Fitting a minibinder to a strand edge and a helix

A strand lying beside a helix poses two chemical problems for a binder. The strand's edge offers backbone hydrogen bonds that demand precise alignment, while the helix presents an uneven mix of oily, polar and charged side chains. Here that site belongs to a bacterial asymmetrical bis(5'-nucleosyl)-tetraphosphatase, and its partner is a 94-residue minibinder. Every structure and outcome below is computed, and none rests on a binding measurement.

Target sequence: MARTLSAGVVVVRRFKGSWWFLLLRAYRNWDFPKGRVEENETPMQAALREVAEETGIEDLRFPWGKVYSETAPYRRNKVARYYLGETRQERFELRVNPDLGRPEHHEGRWCTSSEAARLLPDRLQPVLSWAVAMIERGEVKNPDHSRSRS

Starting binder: MKKEEIKEFKELLKLGDKEALVVRLENEKGKIIGVNITFFDGEPGVALAIFLNELKEEDKKEFLKEVKKILKESKNKEEAKKKIREFLEKLKKR

Modelled complex:
Amino acid sequence: MARTLSAGVVVVRRFKGSWWFLLLRAYRNWDFPKGRVEENETPMQAALREVAEETGIEDLRFPWGKVYSETAPYRRNKVARYYLGETRQERFELRVNPDLGRPEHHEGRWCTSSEAARLLPDRLQPVLSWAVAMIERGEVKNPDHSRSRS
Amino acid sequence: MKKEEIKEFKELLKLGDKEALVVRLENEKGKIIGVNITFFDGEPGVALAIFLNELKEEDKKEFLKEVKKILKESKNKEEAKKKIREFLEKLKKR
Repeated sequence: MARTLSAGVVVVRRFKGSWWFLLLRAYRNWDFPKGRVEENETPMQAALREVAEETGIEDLRFPWGKVYSETAPYRRNKVARYYLGETRQERFELRVNPDLGRPEHHEGRWCTSSEAARLLPDRLQPVLSWAVAMIERGEVKNPDHSRSRS
Repeated sequence: MKKEEIKEFKELLKLGDKEALVVRLENEKGKIIGVNITFFDGEPGVALAIFLNELKEEDKKEFLKEVKKILKESKNKEEAKKKIREFLEKLKKR
């Protein structure tokens, strides 16, 4: 079935023994960085482009692999795909969206998983849960990840 | 701000010679809001993160029961994913 696909990244950062999640707010709505997949790009290409455009983060790594979580189709067959990527950048920048002439989002925030659960809408709770599970399983299966810097 | 807590109920299941993790998510009232199904098959992991609020509660329960059956009966991730998506689409058409 044809559907509209958006792609984004659950962007995480390891800091002082904890994992922090990058959330973006537009008005009252919190989400991960994401946007529409254009006709001439893959979902991964779109996800990376949207993260860079919305946050200035360009150093994403995928230590858990190119794993992703997709929502079921919602409202008019929209689907959102979220990859899980790690950055070493503490700083992000709410860059100007050229189509709007201003940043699309009003705020970005590094959140613990608990804070992220509190801010995100119910629709995104399964995505957050998945990301936490992938991180935790990666640490159990390969504790070297928590000791490795790449 | 909502101060509700999302409760998680985790079950690790065999899928052939690999594993799949099913996490049912409920709000504080016990209403099922979603499920994620994560496949750990030694290749890049893929998950289905499914928001279920659009289904009737009886259909959510039926979906979760069928997911566990599909995981137990399927030989691999590809077969399980296909069957799960097909069943979800069937329920959405009711």

The binder's fourth strand pairs with the target's Tyr68 and Glu70, while its sheet covers the target helix around Pro126 and Trp130. Each variant is compared with the reference, the best design so far, which is initially the starting binder.

The first variant, F51Y with L88P, is predicted to be very harmful. On the binder's fourth strand, Phe51 rests against target Asp122 and Arg123, while Leu88 in its second helix grazes target Ala72. The variant has no reliable placement. Proline may disrupt the helix, or tyrosine's hydroxyl may fit poorly.

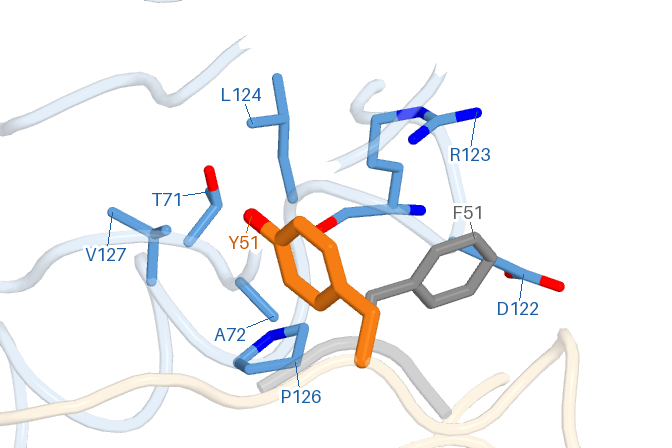
F51Y, with the old side chain gray, the new one orange, and target residues including Asp122 and Arg123 blue. Throughout, dashed lines are the polar contacts of just the one model drawn; a bond that most other predictions lack is treated as absent in the text.

Combining K2S with I33L is also predicted to be very harmful. Binder Lys2 has no lasting target contact, whereas Ile33, on the third strand, lies against target Asp122 and Gln125. No convincing complex forms. Isoleucine's strand-favoring branched shape may matter, though neither replacement is tested alone.

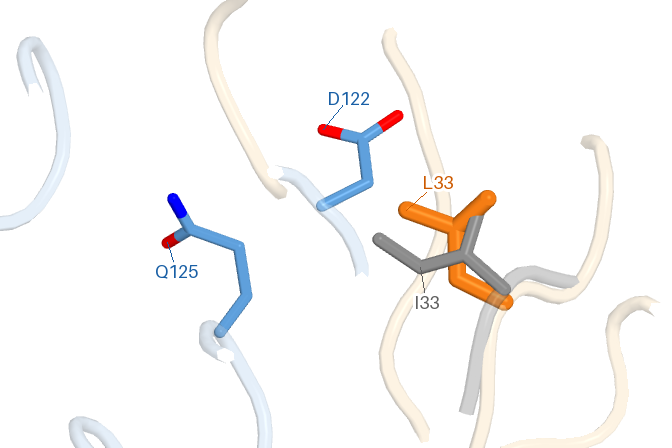
I33L beside target Asp122 and Gln125.

On its own, E8S is predicted to be severely harmful. Glu8, on the binder's first strand, hydrogen-bonds to target Ser129, and with serine there the docking becomes uncertain. The shorter side chain probably cannot span the gap.

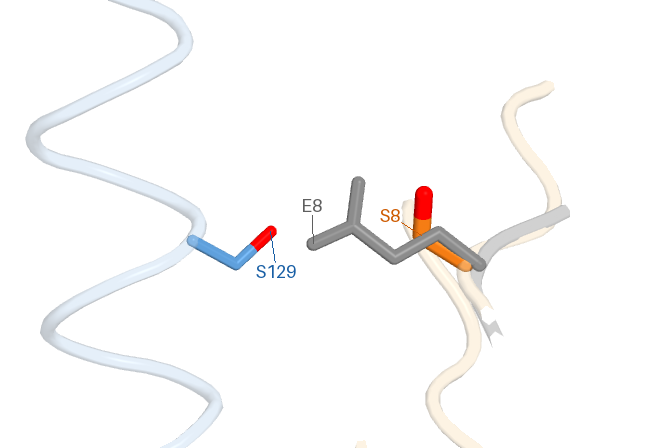
E8S with target Ser129.

For E19L with A49G, the predicted effect is very harmful. Binder Glu19 forms a salt bridge with target Arg137. Binder Ala49 pairs its backbone with target Glu70 and nestles against Pro126 and Val127. The variant finds no clear position, plausibly because it loses both a charge pair and a well-seated methyl group.

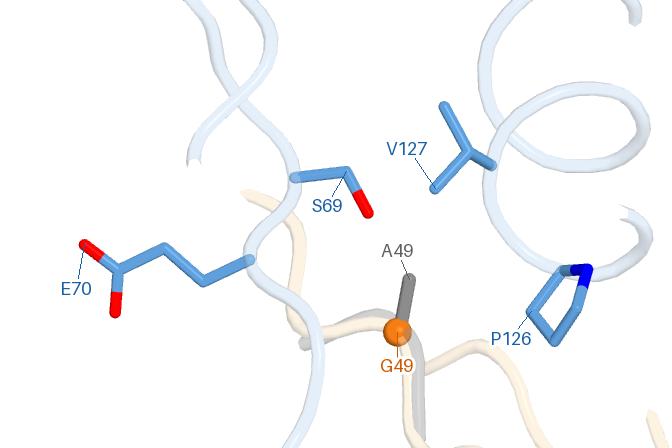
A49G among target Ser69, Glu70, Pro126 and Val127.

E19K plus F51E is predicted to be strongly harmful. Lysine would face the target's positive Arg137 in place of a salt bridge, and glutamate would replace a ring beside its negative Asp122. Either repulsion could explain why no dependable complex emerges.

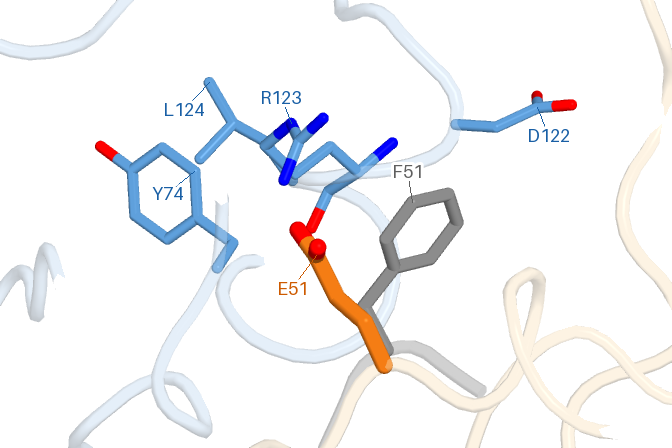
F51E near target Tyr74, Asp122, Arg123 and Leu124.

The single replacement E4K is predicted to be helpful. Glu4, in a binder loop, makes no steady contact. Lys4 leans on target Arg118, hydrogen-bonds to the backbone of Leu120 and forms a salt bridge with Asp122, so a long, positive side chain appears to suit this corner. Binder Leu25 also gains contact with target Ser129. This variant becomes the reference.

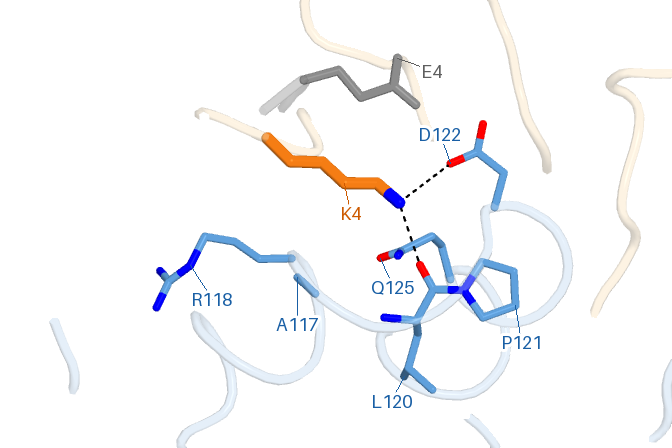
E4K with target Arg118, Leu120 and Asp122.

Against that reference, L88Y is predicted to be very harmful. Binder Leu88 only brushes target Ala72, yet tyrosine leaves the complex unresolved. So light a contact does not explain the result, although the ring might disturb the binder's own packing.

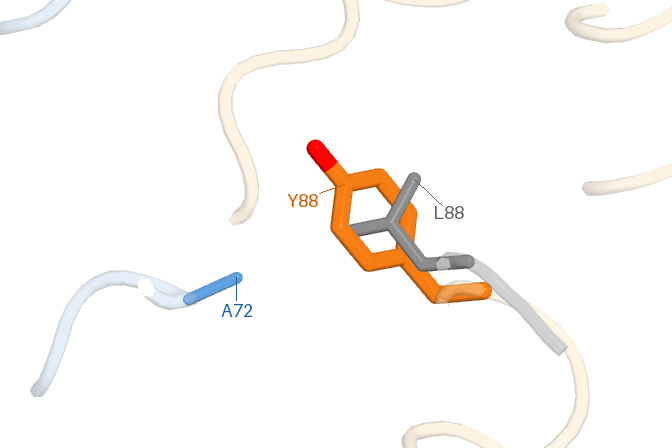
L88Y beside target Ala72.

Together, F40Q and A49H are predicted to be highly harmful. Binder Phe40 covers target Met134 and Arg137, and Ala49 sits against target Pro126 and Val127. The variant docks differently, with Gln40 on target Arg91 and His49 at target Pro103 and His106. Histidine may be too large for the original seat, and glutamine a poor substitute for an oily ring.

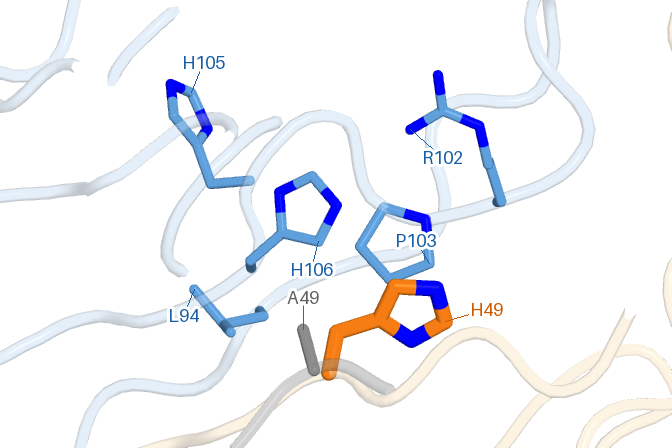
A49H with target residues including Pro103 and His106.

The variant carrying I33Y and G45Y is predicted to be very harmful. Rings replace both the isoleucine against target Asp122 and Gln125 and a loop glycine that skims target Val67 and Tyr68. No trustworthy placement results. Crowding is possible at either spot, and the loop may need glycine's backbone freedom.

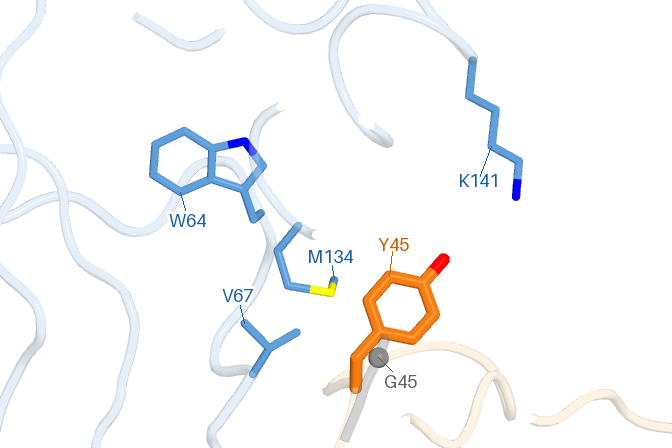
G45Y near target Trp64, Val67 and Met134.

Pairing L48S with E89L has a strongly harmful predicted effect. Binder Leu48 lightly touches target Ser69 and Glu70, and Glu89 just reaches target Pro73. The binder relocates, leaving Ser48 near target Leu94, His106 and Glu107, and Leu89 without a steady partner. The faint original contacts explain little, but Leu48 may support the pairing strand from within the binder.

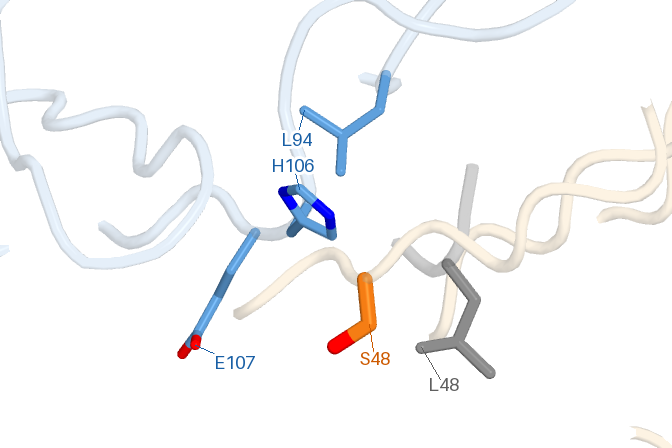
L48S with target Leu94, His106 and Glu107.

A47I with I50K is predicted to be severely harmful. Binder Ala47 makes backbone hydrogen bonds to target Tyr68 and Glu70 and fits against Ser69 and Trp130. Binder Ile50 grazes target Ala72 and Pro126. The variant has no settled position, perhaps because isoleucine's bulk at position 47 pries the strands apart, though the new lysine may contribute.

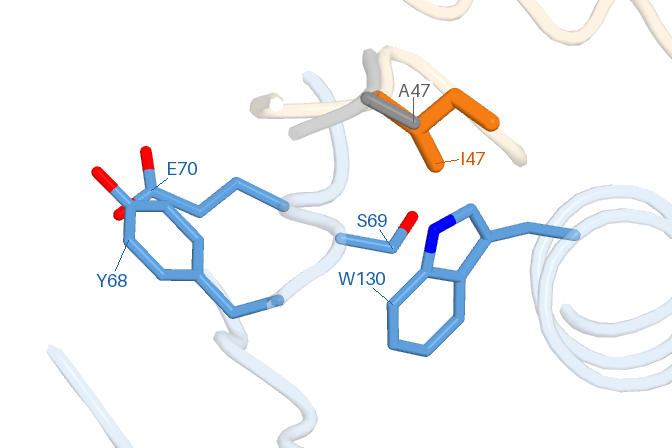
A47I among target Tyr68, Ser69, Glu70 and Trp130.

When L25F accompanies F51S, the result is predicted to be very harmful. Leu25, on the binder's second strand, meets target Gln125, Pro126 and Ser129. Phenylalanine may overfill that space, while serine gives up the ring against target Asp122 and Arg123. The docking is too uncertain to show new contacts.

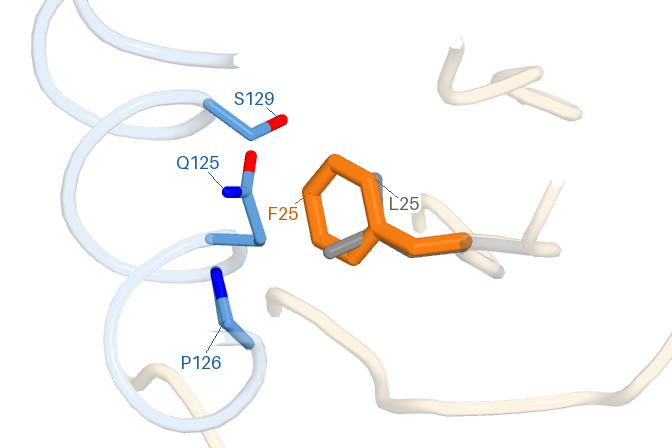
L25F facing target Gln125, Pro126 and Ser129.

K4T and L48I are jointly predicted to be highly harmful. The binder loses Lys4's contacts and shifts, placing Thr4 at target Pro98 and Gly101, and Ile48 on target Glu107. Since the starting binder holds its position without lysine, the altered shape at position 48 may share the blame.

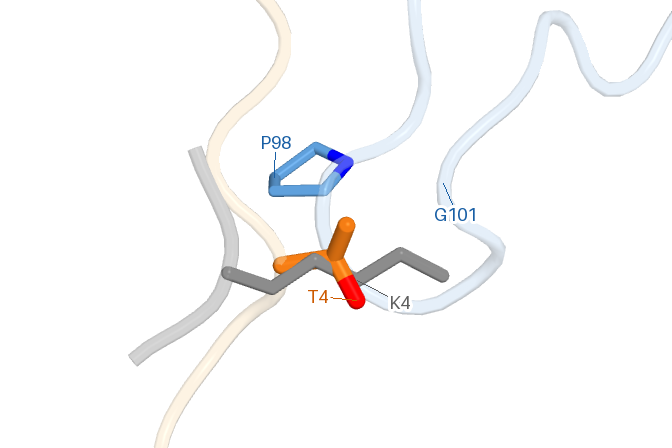
K4T with target Pro98 and Gly101.

R85L with L88V, both in the binder's second helix, is predicted to be helpful. Position 85 trades a salt bridge with target Glu70 for nonpolar contact with target Ala72, from which Val88 withdraws. Binder Ala49 gains target Thr71 but loses Val127, and binder Lys92 loses its hydrogen bond to the backbone of target Pro73. The new packing may outweigh these losses, but neither replacement can be credited alone. Both enter the reference.

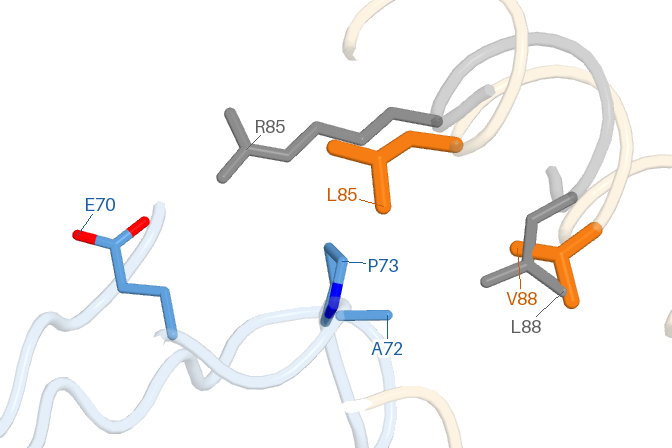
R85L and L88V near target Glu70, Ala72 and Pro73.

Introducing N36F and A47Y is predicted to be very harmful. Binder Asn36 lies against target Pro126 and Trp130, and Ala47 meets the same tryptophan. Two added rings probably cannot fit where these small residues sit, and no credible complex appears.

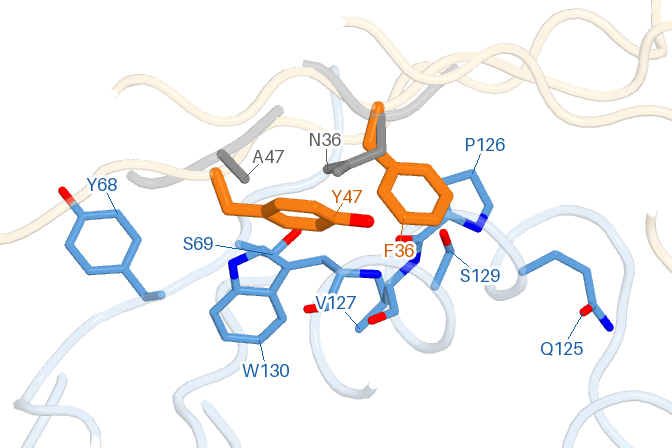
A47Y and N36F with target residues including Ser69, Pro126 and Trp130.

For I33H plus P44D, the prediction is a strongly harmful effect. Binder His33 keeps isoleucine's contact with target Asp122 but loses Gln125. Binder Pro44 brushes target Lys66 and Tyr68, whereas Asp44 brushes Val67, and binder Ala49 loses target Thr71. These modest shifts hardly explain so large a drop; losing proline's loop rigidity may contribute.

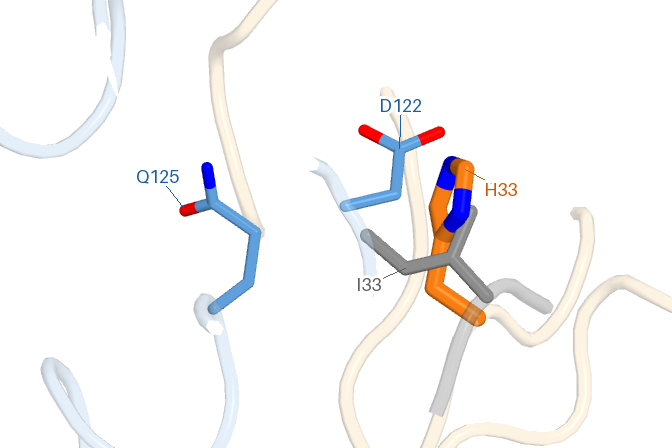
I33H beside target Asp122 and Gln125.

V23I with K81N is predicted to be helpful. On the binder's second strand, Val23 scarcely reaches target Ser129, while the larger Ile23 settles against it. Position 81 has no steady target contact either way. Binder Asn36 gains hydrogen bonds to target Ser69 and the Pro126 backbone, and binder Ile50 now rests on target Ala72, though Ala49 loses target Thr71. Better filling by isoleucine is a plausible but unisolated cause. Both replacements are kept.

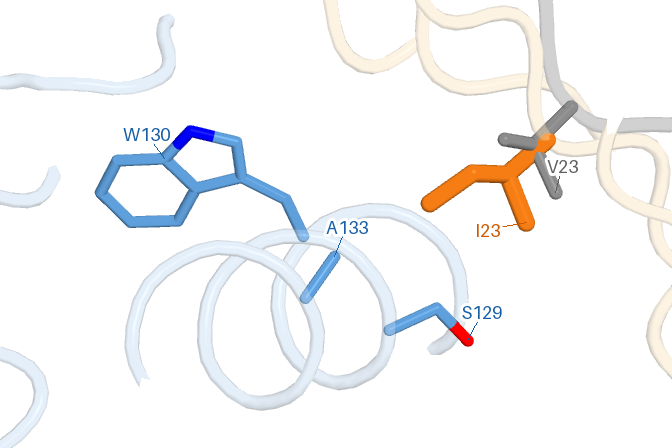
V23I near target Ser129, Trp130 and Ala133.

That variant is the best overall. It carries E4K, V23I, K81N, R85L and L88V, ranks far above the start, and has a confidently predicted interface.

Final binder: MKKKEIKEFKELLKLGDKEALVIRLENEKGKIIGVNITFFDGEPGVALAIFLNELKEEDKKEFLKEVKKILKESKNKEEANKKILEFVEKLKKR

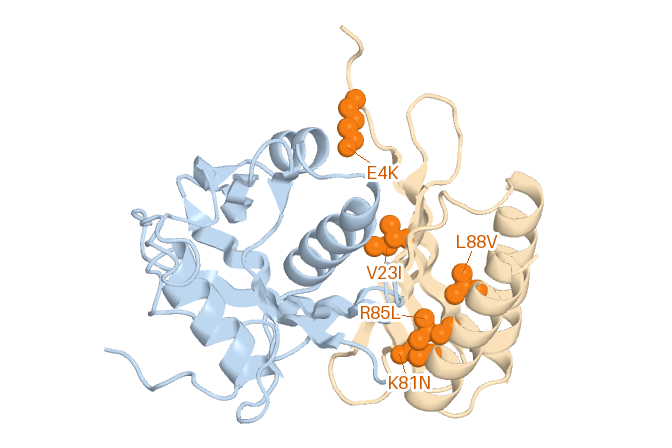
The final complex, with the target pale blue, the binder pale orange and side chains that differ from the start as orange spheres.

Against this target, the predictions favor a binder strand whose backbone pairs with target Tyr68, Glu70 and Ala72, with small residues in and around it: Gly45, Ala47, Ala49 and the hydrogen-bonding Asn36. Over the target's helical face they favor medium aliphatic side chains at binder positions 23, 25 and 33, flanked by phenylalanines at 40 and 51. Binder Leu85 adds nonpolar contact with target Ala72. The polar contacts call for long, charged side chains, with binder Lys4, Glu8, Lys10 and Glu19 reaching target Asp122, Ser129, Glu136 and Arg137, respectively.

The predictions most directly disfavor serine at binder position 8 and tyrosine at 88. With less certainty, because those replacements come in pairs, they also argue against adding bulk along the paired strand, setting like charges face to face, and replacing the binder's Ile33, Leu48 or Phe51.